# Reading an antibody interface on Cas2, mutation by mutation

The surface our antibody Fv covers is mostly helical, with a hydrophobic patch lying between arginines on one side and acidic residues on the other. It belongs to the CRISPR-associated endoribonuclease Cas2 from a Planctomycetaceae bacterium. Every structure and outcome here comes from computation, and none from a binding experiment.

Target sequence: MSVWIAAYDIADDKRRSRVASVLLRLGQRIQDSVFVLHLEPEDLPALRLELGAELARDDLFDLYPVDQRGHRSQWRWQRPIDEYNPVIDLD

Starting Fv: VH: EVQLQQSGAELVKPGASVKLSCTASGFTFTDYFLHWVKQRPEQGLEWIGRIIFGYGITKYDPKFQGKATITADTSSNAAYLQLSSLTSEDTAVYFCARLDPKSNYWGQGTLVTVSS VL: DIVLTQSPASLAVSLGQRATISCRASESLDDSSAEFMHWYQQKPGQPPKLLIYRADTLESGIPTRFSGSGSRTDFTLTINPVEADDVATYYCQQNDIFSSAFGGGTKLEIK

Here is the predicted structure of the unmutated complex.
């Protein structure tokens, strides 16, 4: 399992809501349009297909992998996010 | 228009294997989810698994792990369901389908009858 | 894995009356669960036909007497008024990038 940051800029309210719903299944919202995702390698193609069905030509969507060094070095100014429980059952 | 054409009915003996096919037409070659669904006579629908057609990545319901194998051949635009170690419990109609709400299409179903 | 429990298993309704079919999911991660819940109609000898997707959105060509509602773990299909053509088995489905599951089905009959 790997950690990703997803960020988007989607003007249409319905498309934005649907994209957010997909991402909520995979992780947590940390900003209005930014999510931390927890993915197995085989889930990335499935996520891309699901998002491709929702995104329009003028929408922006980015995914950035965060390795363990990067994740441990994160800095945040907000309420503490719930800890990523290492024993969370993701199946 | 999108069509999913399935192979013909199969009559097989217990312990054998069978391979069913599902050929897609009427859409641009792109990656998509293709699902297989089982329905025993007079019974409900059971999801077997799916494949991401362009990638070959599969997921299965745990009940079908080891029983079912889903493969695809992008050159022939076909997906396959192989069922092994057949028993009477495998007698059913098997559907291939696209289950995305924007692209919801079902094949006509293939009857597999397991008879001794 | 998500288990979907439909109730009732069979339902007999007079023509012109309301039919209500329930689907309960074994788990929900959040309020977005509706985005992955769908309803199908199946008549004998035919593949299933999509009626309602994302809990409450009517598929093209489906009569407005069909409607869906619900959130989180509890979802409902309503047929009002019931017509003779509605004799069929109805299935709820949860479908996301991880897996899919179908409810056990509800047979609708005219009494």
């Amino acid at each position: 399992m790997s950690v990703w940051i997803a960020a988007y800029d989607i003007a249409d309210d319905k498309r934005r809501s649907r994209v957010a719903s997909v991402l909520l299944r995979l992780g947590q919202r940390i900003q209005d349009s930014v999510f931390v995702l927890h993915l197995e390698p085989e889930d990335l193609p499935a996520l891309r297909l699901e998002l491709g069905a929702e995104l329009a030509r003028d929408d922006l969507f980015d995914l950035y992998p965060v390795d363990q060094r990067g994740h441990r070095s994160q800095w945040r100014w907000q309420r503490p996010i719930d800890e990523y429980n290492p024993v969370i059952d993701l199946d | 228009e999108v069509q999913l054409q399935q192979s013909g009915a199969e009559l097989v003996k217990p312990g054998a294997s069978v391979k069913l096919s599902c050929t897609a037409s009427g859409f641009t070659f792109t990656d998509y989810f293709l699902h297989w669904v089982k329905q025993r006579p007079e019974q409900g629908l059971e999801w077997i698994g799916r494949i991401i057609f362009g990638y070959g990545i599969t997921k299965y319901d745990p009940k079908f792990q080891g029983k079912a194998t889903i493969t695809a051949d992008t050159s022939s635009n076909a997906a396959y369901l192989q069922l092994s170690s057949l028993t009477s419990e495998d007698t059913a109609v098997y559907f291939c389908a696209r289950l995305d709400p924007k692209s919801n299409y079902w094949g006509q179903g293939t009857l597999v009858t397991v008879s001794s | 894995d998500i288990v979907l429990t439909q109730s009732p298993a069979s339902l007999a309704v007079s023509l012109g009356q309301r039919a209500t079919i329930s689907c309960r999911a074994s788990e929900s991660l959040d309020d977005s669960s509706a985005e992955f819940m769908h309803w199908y109609q199946q008549k004998p000898g035919q593949p299933p036909k999509l009626l309602i997707y994302r809990a409450d959105t009517l598929e093209s060509g489906i009569p407005t007497r069909f409607s869906g509602s619900g959130s989180r773990t509890d979802f409902t299909l309503t047929i009002n008024p019931v017509e003779a053509d509605d004799v069929a088995t109805y299935y709820c489905q949860q479908n996301d990038i991880f897996s899919s599951a179908f409810g056990g089905g509800t047979k609708l009959e005219i009494k």

Numbering runs sequentially along each chain rather than by an antibody scheme. Binder residues carry VH or VL, and all others belong to the target.

At the start, VH lies over P45, A46 and L49, with a salt bridge from VH K59 to D43. VL covers S21, V22, R25 and L26, and both chains reach E54. Each round is compared with the parent sequence, the best design so far.

## Round 1: VL S32->D and R54->G

Q: What happens with VL S32->D in CDR-L1 and VL R54->G in CDR-L2?

A: The pair underperforms in silico. In the parent, VL S32 rests on S21, while VL R54 packs against the like-charged R18 and forms a salt bridge with E54. Glycine can do neither job, which may matter, but the variant has no reliable pose to inspect.

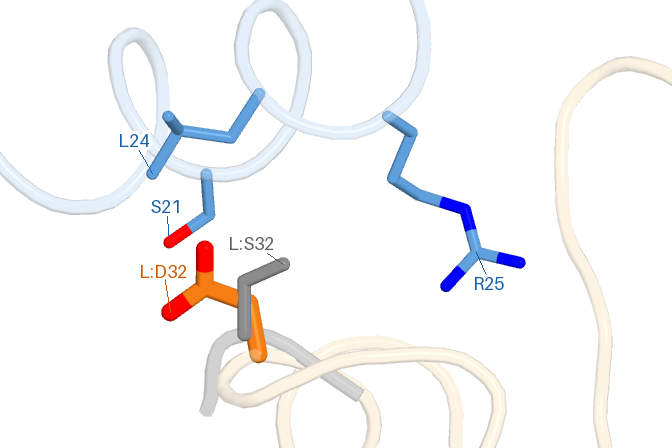
VL S32->D beside target S21, L24 and R25, with the old side chain gray, the new one orange and target residues blue. Dashes in these pictures mark polar contacts in a single prediction; the discussion ignores those that don't recur across predictions.

## Round 2: VL S32->G and R54->S

Q: How do VL S32->G and VL R54->S compare with the parent?

A: Predicted affinity is lower, and the placement is again uncertain. Glycine removes the side chain that meets S21, and serine lacks the length and charge for a salt bridge with E54. Either loss could contribute.

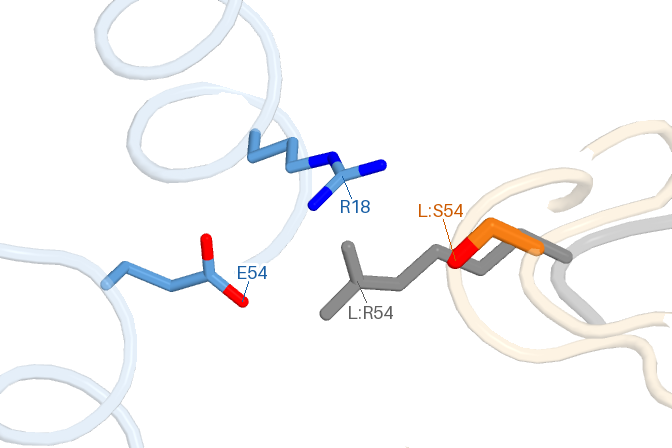
VL R54->S with target R18 and E54.

## Round 3: VL E35->K, F36->Y, R54->I and I97->E

Q: What follows from combining VL E35->K, F36->Y, R54->I and I97->E?

A: The predicted effect is negative. In the parent, VL E35 touches S21, VL F36 covers V22 and R25, and VL I97 sits against L26, A46 and E50. The mutations remove the charge that pairs with E54 and put an acid where a hydrophobe meets the acidic E50. Both look costly, though with no dependable pose we cannot divide the blame.

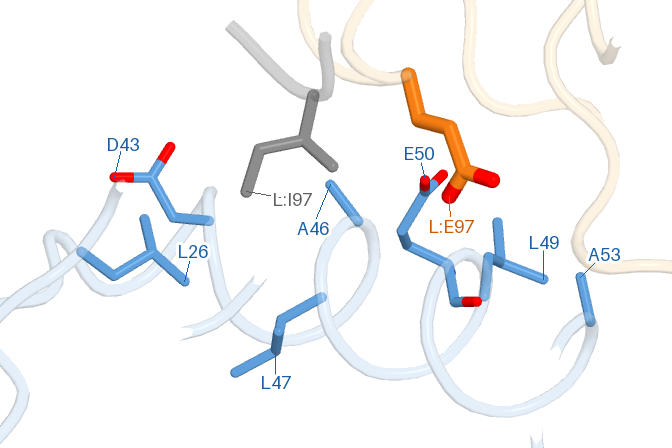
VL I97->E, laid onto the parent's pose, among target L26, A46, L47 and E50.

## Round 4: VH Y32->W and K102->Y

Q: And the aromatic substitutions VH Y32->W and VH K102->Y?

A: This variant is predicted to bind more weakly. VH Y32 only grazes L49, whereas VH K102, in CDR-H3, bonds to the A53 backbone and pairs with E54, close to R18. Tyrosine gives up that charge and tryptophan adds bulk, but the pose is too uncertain to show which matters.

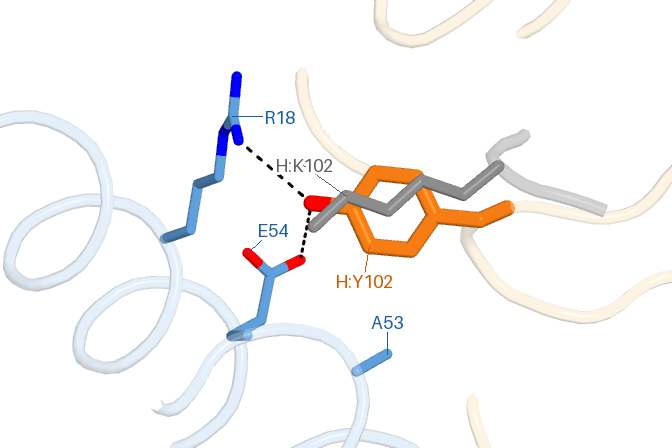
VH K102->Y near target R18, A53 and E54.

## Round 5: VH Y55->W and I57->S, VL F36->D and D96->N

Q: Where do VH Y55->W and I57->S, with VL F36->D and D96->N, take us?

A: They underperform in silico, so the starting Fv remains the parent sequence. There, VH Y55 and VH I57 pack against P45, VL F36 covers V22, and VL D96 pairs with R25. Stripping out two hydrophobes and neutralizing an acid plausibly weakens both sides of the site, although no convincing pose emerges.

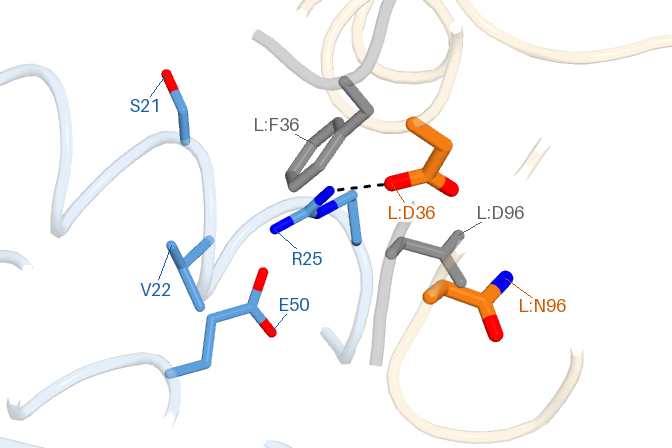
VL F36->D and D96->N with target S21, V22, R25 and E50.

## Round 6: VL F98->L

Q: What does VL F98->L do in CDR-L3?

A: Predicted affinity is higher, and the mutation joins the parent sequence. Phenylalanine packs on L26, while leucine reaches both L26 and R25. A smaller, branched hydrophobe may settle more easily against this helix. The gain comes even though VH K102 loses its bonds to A53 and E54, and VL F36 leaves V22.

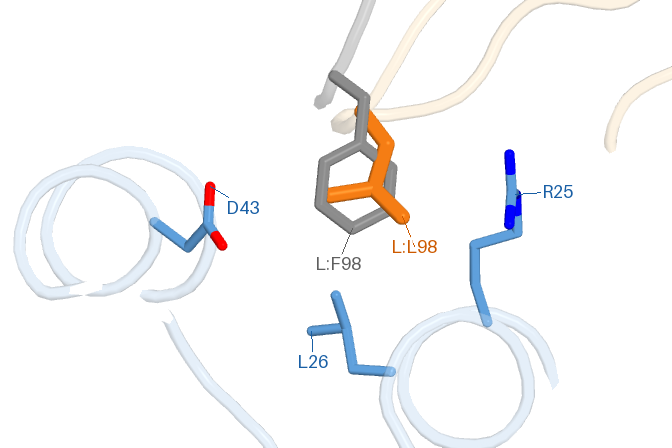
VL F98->L beside target R25, L26 and D43.

## Round 7: VH K59->N and VL L98->Q

Q: How does the Fv fare with VH K59->N and VL L98->Q?

A: It is predicted to bind more weakly. The VH K59 salt bridge to D43 disappears, and asparagine finds no lasting partner. VL Q98 merely brushes R25, L26 and D43, where leucine packs firmly on the first two. These losses apparently outweigh the return of the contacts from VH K102 to A53 and VL F36 to V22.

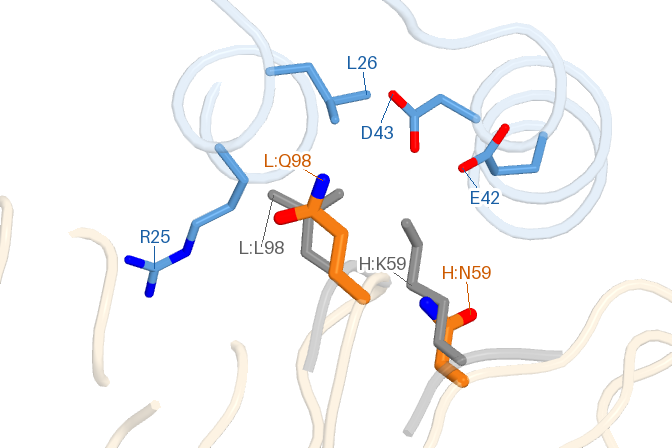
VL L98->Q and VH K59->N with target R25, L26, E42 and D43.

## Round 8: VL E35->D and D96->E

Q: Does exchanging acid lengths, through VL E35->D and VL D96->E, matter?

A: The pair outperforms the parent in silico, and both mutations are carried forward. VL E35 simply packs on S21. The shorter VL D35 adds a hydrogen bond to S21 and engages R18 through packing, a salt bridge and a backbone hydrogen bond. VL E96 keeps the salt bridge to R25 but no longer packs on it.

Elsewhere, VL D30 pairs with R25, and VL F36 and VL I97 reach V22, while a few packing contacts lapse. The richer polar network is a plausible explanation, though neither mutation is tested alone.

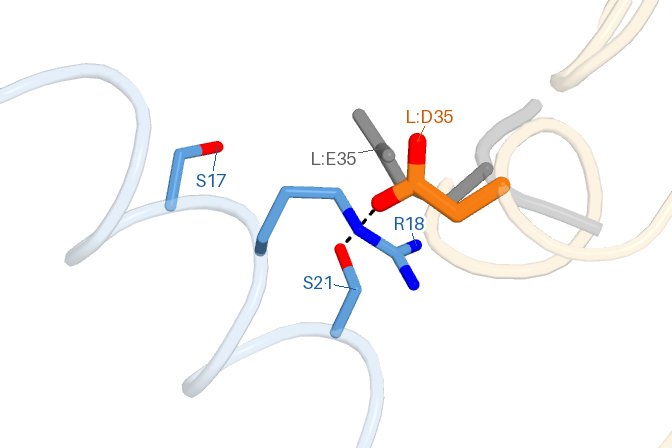
VL E35->D beside target S17, R18 and S21.

## Round 9: VL S32->E, F36->Y, I97->L and L98->Y

Q: What comes of VL S32->E, F36->Y, I97->L and L98->Y?

A: Predicted affinity is much lower. In the parent, VL F36 and VL I97 share V22, VL S32 meets S21 and L24, and VL L98 now lies on D43. Three side chains grow and a fourth changes its branching. That may spoil a close fit, but the variant cannot be placed with confidence.

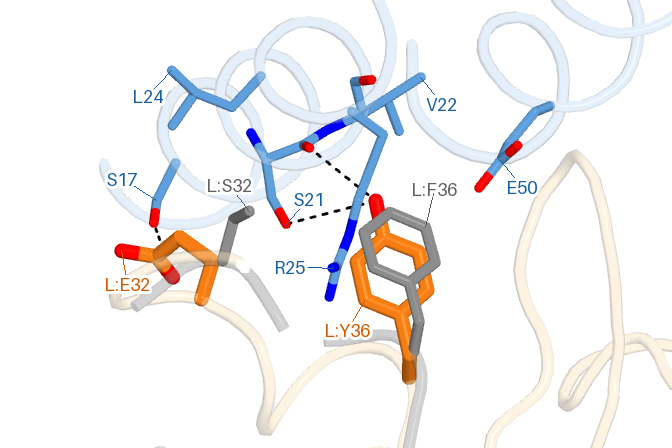
VL F36->Y and S32->E with target S21, V22, L24 and R25.

## Round 10: VH Y32->V

Q: What is the effect of VH Y32->V in CDR-H1?

A: Predicted affinity is essentially unchanged, and the parent sequence stays. Tyrosine's faint contact with L49 vanishes with valine, while VL I97 trades V22 and A46 for L47. This ring seems to contribute little to the interface.

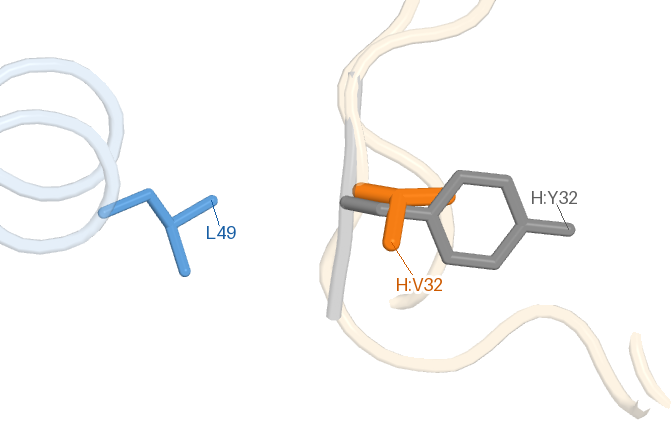
VH Y32->V near target L49.

## Round 11: VL S32->D

Q: What about VL S32->D by itself?

A: The predicted effect is neutral, so it is not adopted. Serine packs on S21 and L24, whereas aspartate only skims R25. VL E96 gains packing on R25 as VL D30 loses its salt bridge there. This tolerance points toward VL R54->G as the trouble in round 1, although the parent has since changed.

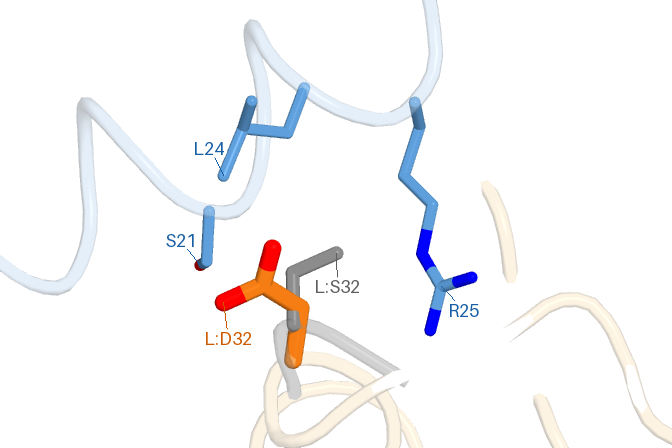
VL S32->D with target S21, L24 and R25.

## Round 12: VH D31->G and F33->Y, VL R54->K and I97->V

Q: How do VH D31->G and F33->Y behave alongside VL R54->K and I97->V?

A: The predicted effect is strongly negative, and no trustworthy pose remains. VH D31 hardly meets L49, but the other three positions are well engaged. Tyrosine adds a hydroxyl where VH F33 covers A46 and L49, valine shortens the central VL I97, and lysine replaces the arginine that pairs with E54. Conservative mutations may add up when they all fall on contact residues.

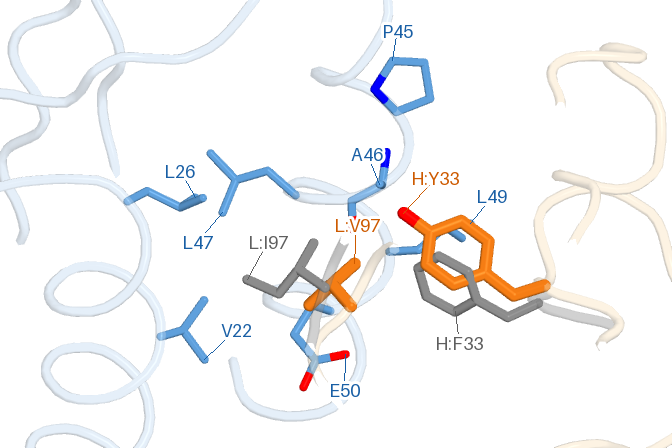
VL I97->V and VH F33->Y, laid onto the parent's pose, with target V22, L26, A46 and L49.

## Round 13: VH F33->M and I57->K

Q: What do VH F33->M and VH I57->K produce?

A: This Fv is predicted to bind far more weakly. Methionine still packs on A46 and L49. VH K57 gives up isoleucine's contact with P45 and only brushes E42, while VL L98 regains L26. A flexible chain may replace a flat ring poorly, or lysine may be unwelcome near P45, but these modest contact changes do not explain so large a drop.

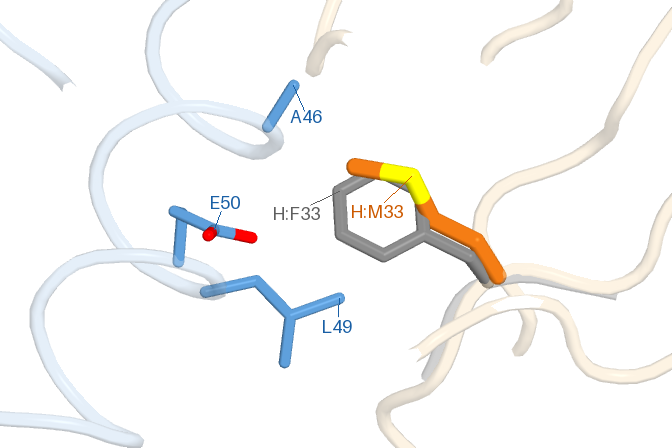
VH F33->M against target A46, L49 and E50.

## Round 14: VH D100->E and VL E96->D

Q: Suppose we make VH D100->E and reverse an earlier mutation with VL E96->D?

A: The variant underperforms in silico. VH E100 loses aspartate's slight contact with A53. VL D96 keeps the R25 salt bridge and adds packing, but among other shifts, VL D30 lets go of R25 and VL I97 leaves V22. Both contacts appear with VL E96 in round 8, hinting that the longer acid suits its neighbors, though the VH mutation clouds the comparison.

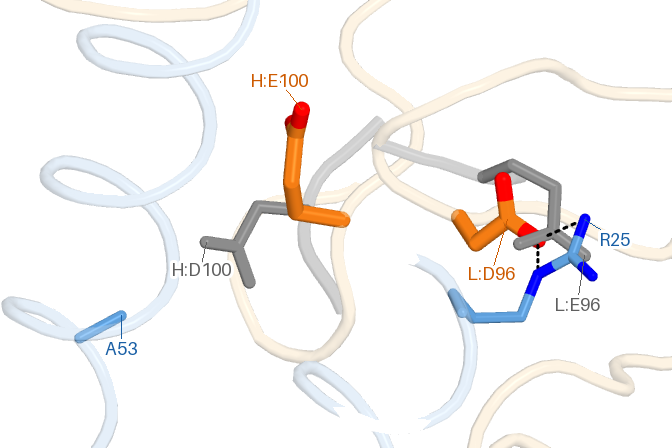
VL E96->D and VH D100->E with target R25 and A53.

## Round 15: VH I57->V and VL F36->L

Q: What if two hydrophobes shrink, through VH I57->V and VL F36->L?

A: Predicted affinity falls sharply. VH V57 packs on E42 instead of P45. VL F36 spans S21, V22 and R25, but leucine holds only R25. Nearby, VL D35 loses its packing on S21 and VL D30 its salt bridge, which suggests that the ring helps seat CDR-L1.

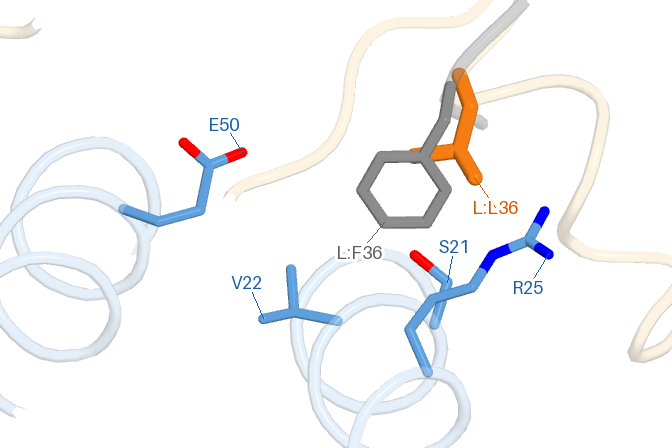
VL F36->L beside target S21, V22 and R25.

## Round 16: VH F29->S and I57->V

Q: And VH I57->V paired with VH F29->S?

A: The predicted effect is positive, and both enter the parent sequence. VH position 29 has no stable target contact before or after, and VH V57 only skirts E42, D43 and P45. VL F36 gains R18 and VL L98 regains L26, but the mutated residues' own contacts do not explain the improvement. Since valine is tolerated here, VL F36->L becomes the likelier cause of the drop in round 15.

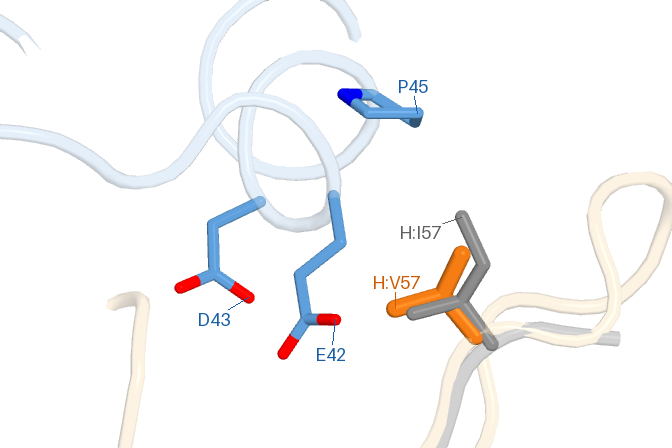
VH I57->V near target E42, D43 and P45.

## Round 17: VH D31->E, VL S32->D, S33->Y and E59->A

Q: What results from VH D31->E together with VL S32->D, S33->Y and E59->A?

A: The variant is predicted to bind more tightly, and all four mutations are kept. VL S33 scarcely reaches R25, whereas VL Y33 packs against it and forms a hydrogen bond. VL D32 gives up serine's contacts with S21, L24 and R25. VH position 31 still just grazes L49, and VL position 59 stays out of contact.

VL D31 takes over the R25 salt bridge from VL D30, and VL E96 adds packing there, while VL F36 leaves R18 and VL L98 leaves L26. Better enclosure of R25 is an appealing explanation, but the tyrosine is not tested alone.

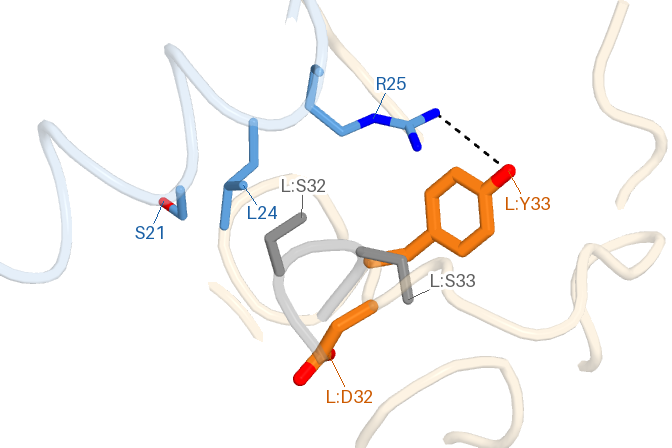
VL S32->D and S33->Y with target S21, L24 and R25.

## The resulting Fv

The best design comes from round 17: VH: EVQLQQSGAELVKPGASVKLSCTASGFTSTEYFLHWVKQRPEQGLEWIGRIIFGYGVTKYDPKFQGKATITADTSSNAAYLQLSSLTSEDTAVYFCARLDPKSNYWGQGTLVTVSS VL: DIVLTQSPASLAVSLGQRATISCRASESLDDDYADFMHWYQQKPGQPPKLLIYRADTLASGIPTRFSGSGSRTDFTLTINPVEADDVATYYCQQNEILSSAFGGGTKLEIK

It carries VH F29->S, D31->E and I57->V, with VL S32->D, S33->Y, E35->D, E59->A, D96->E and F98->L. Its predicted affinity is far higher than that of the starting Fv, and its modelled interface is moderately confident.

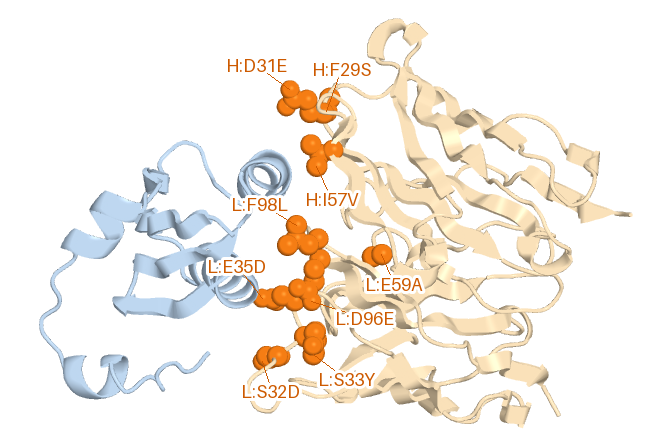
The whole final complex, with the target pale blue, the binder pale orange and side chains that differ from the start as orange spheres.

## What this target wants from a binder

The predictions favor surrounding R25 with acids and rings: VL D31 and VL E96 supply salt bridges, while VL Y33 and VL F36 pack against it. A short acid at VL 35 suits S21. The acidic residues pair with bases, D43 with VH K59 and E54 with VL R54.

Between these charges, the models favor well-fitted hydrophobes. VL F36 covers V22, VL I97 meets L26, A46 and L47, VH F33 covers A46 and L49, and VH I52 and VH Y55 rest on P45. At VL 98, leucine is preferred to phenylalanine.

The predictions discourage replacing VH F33 or VL F36, R54 and I97, even conservatively. Every variant that does so underperforms in silico, although each also carries other mutations. Peripheral positions such as VH 32 and VL 32 appear more forgiving.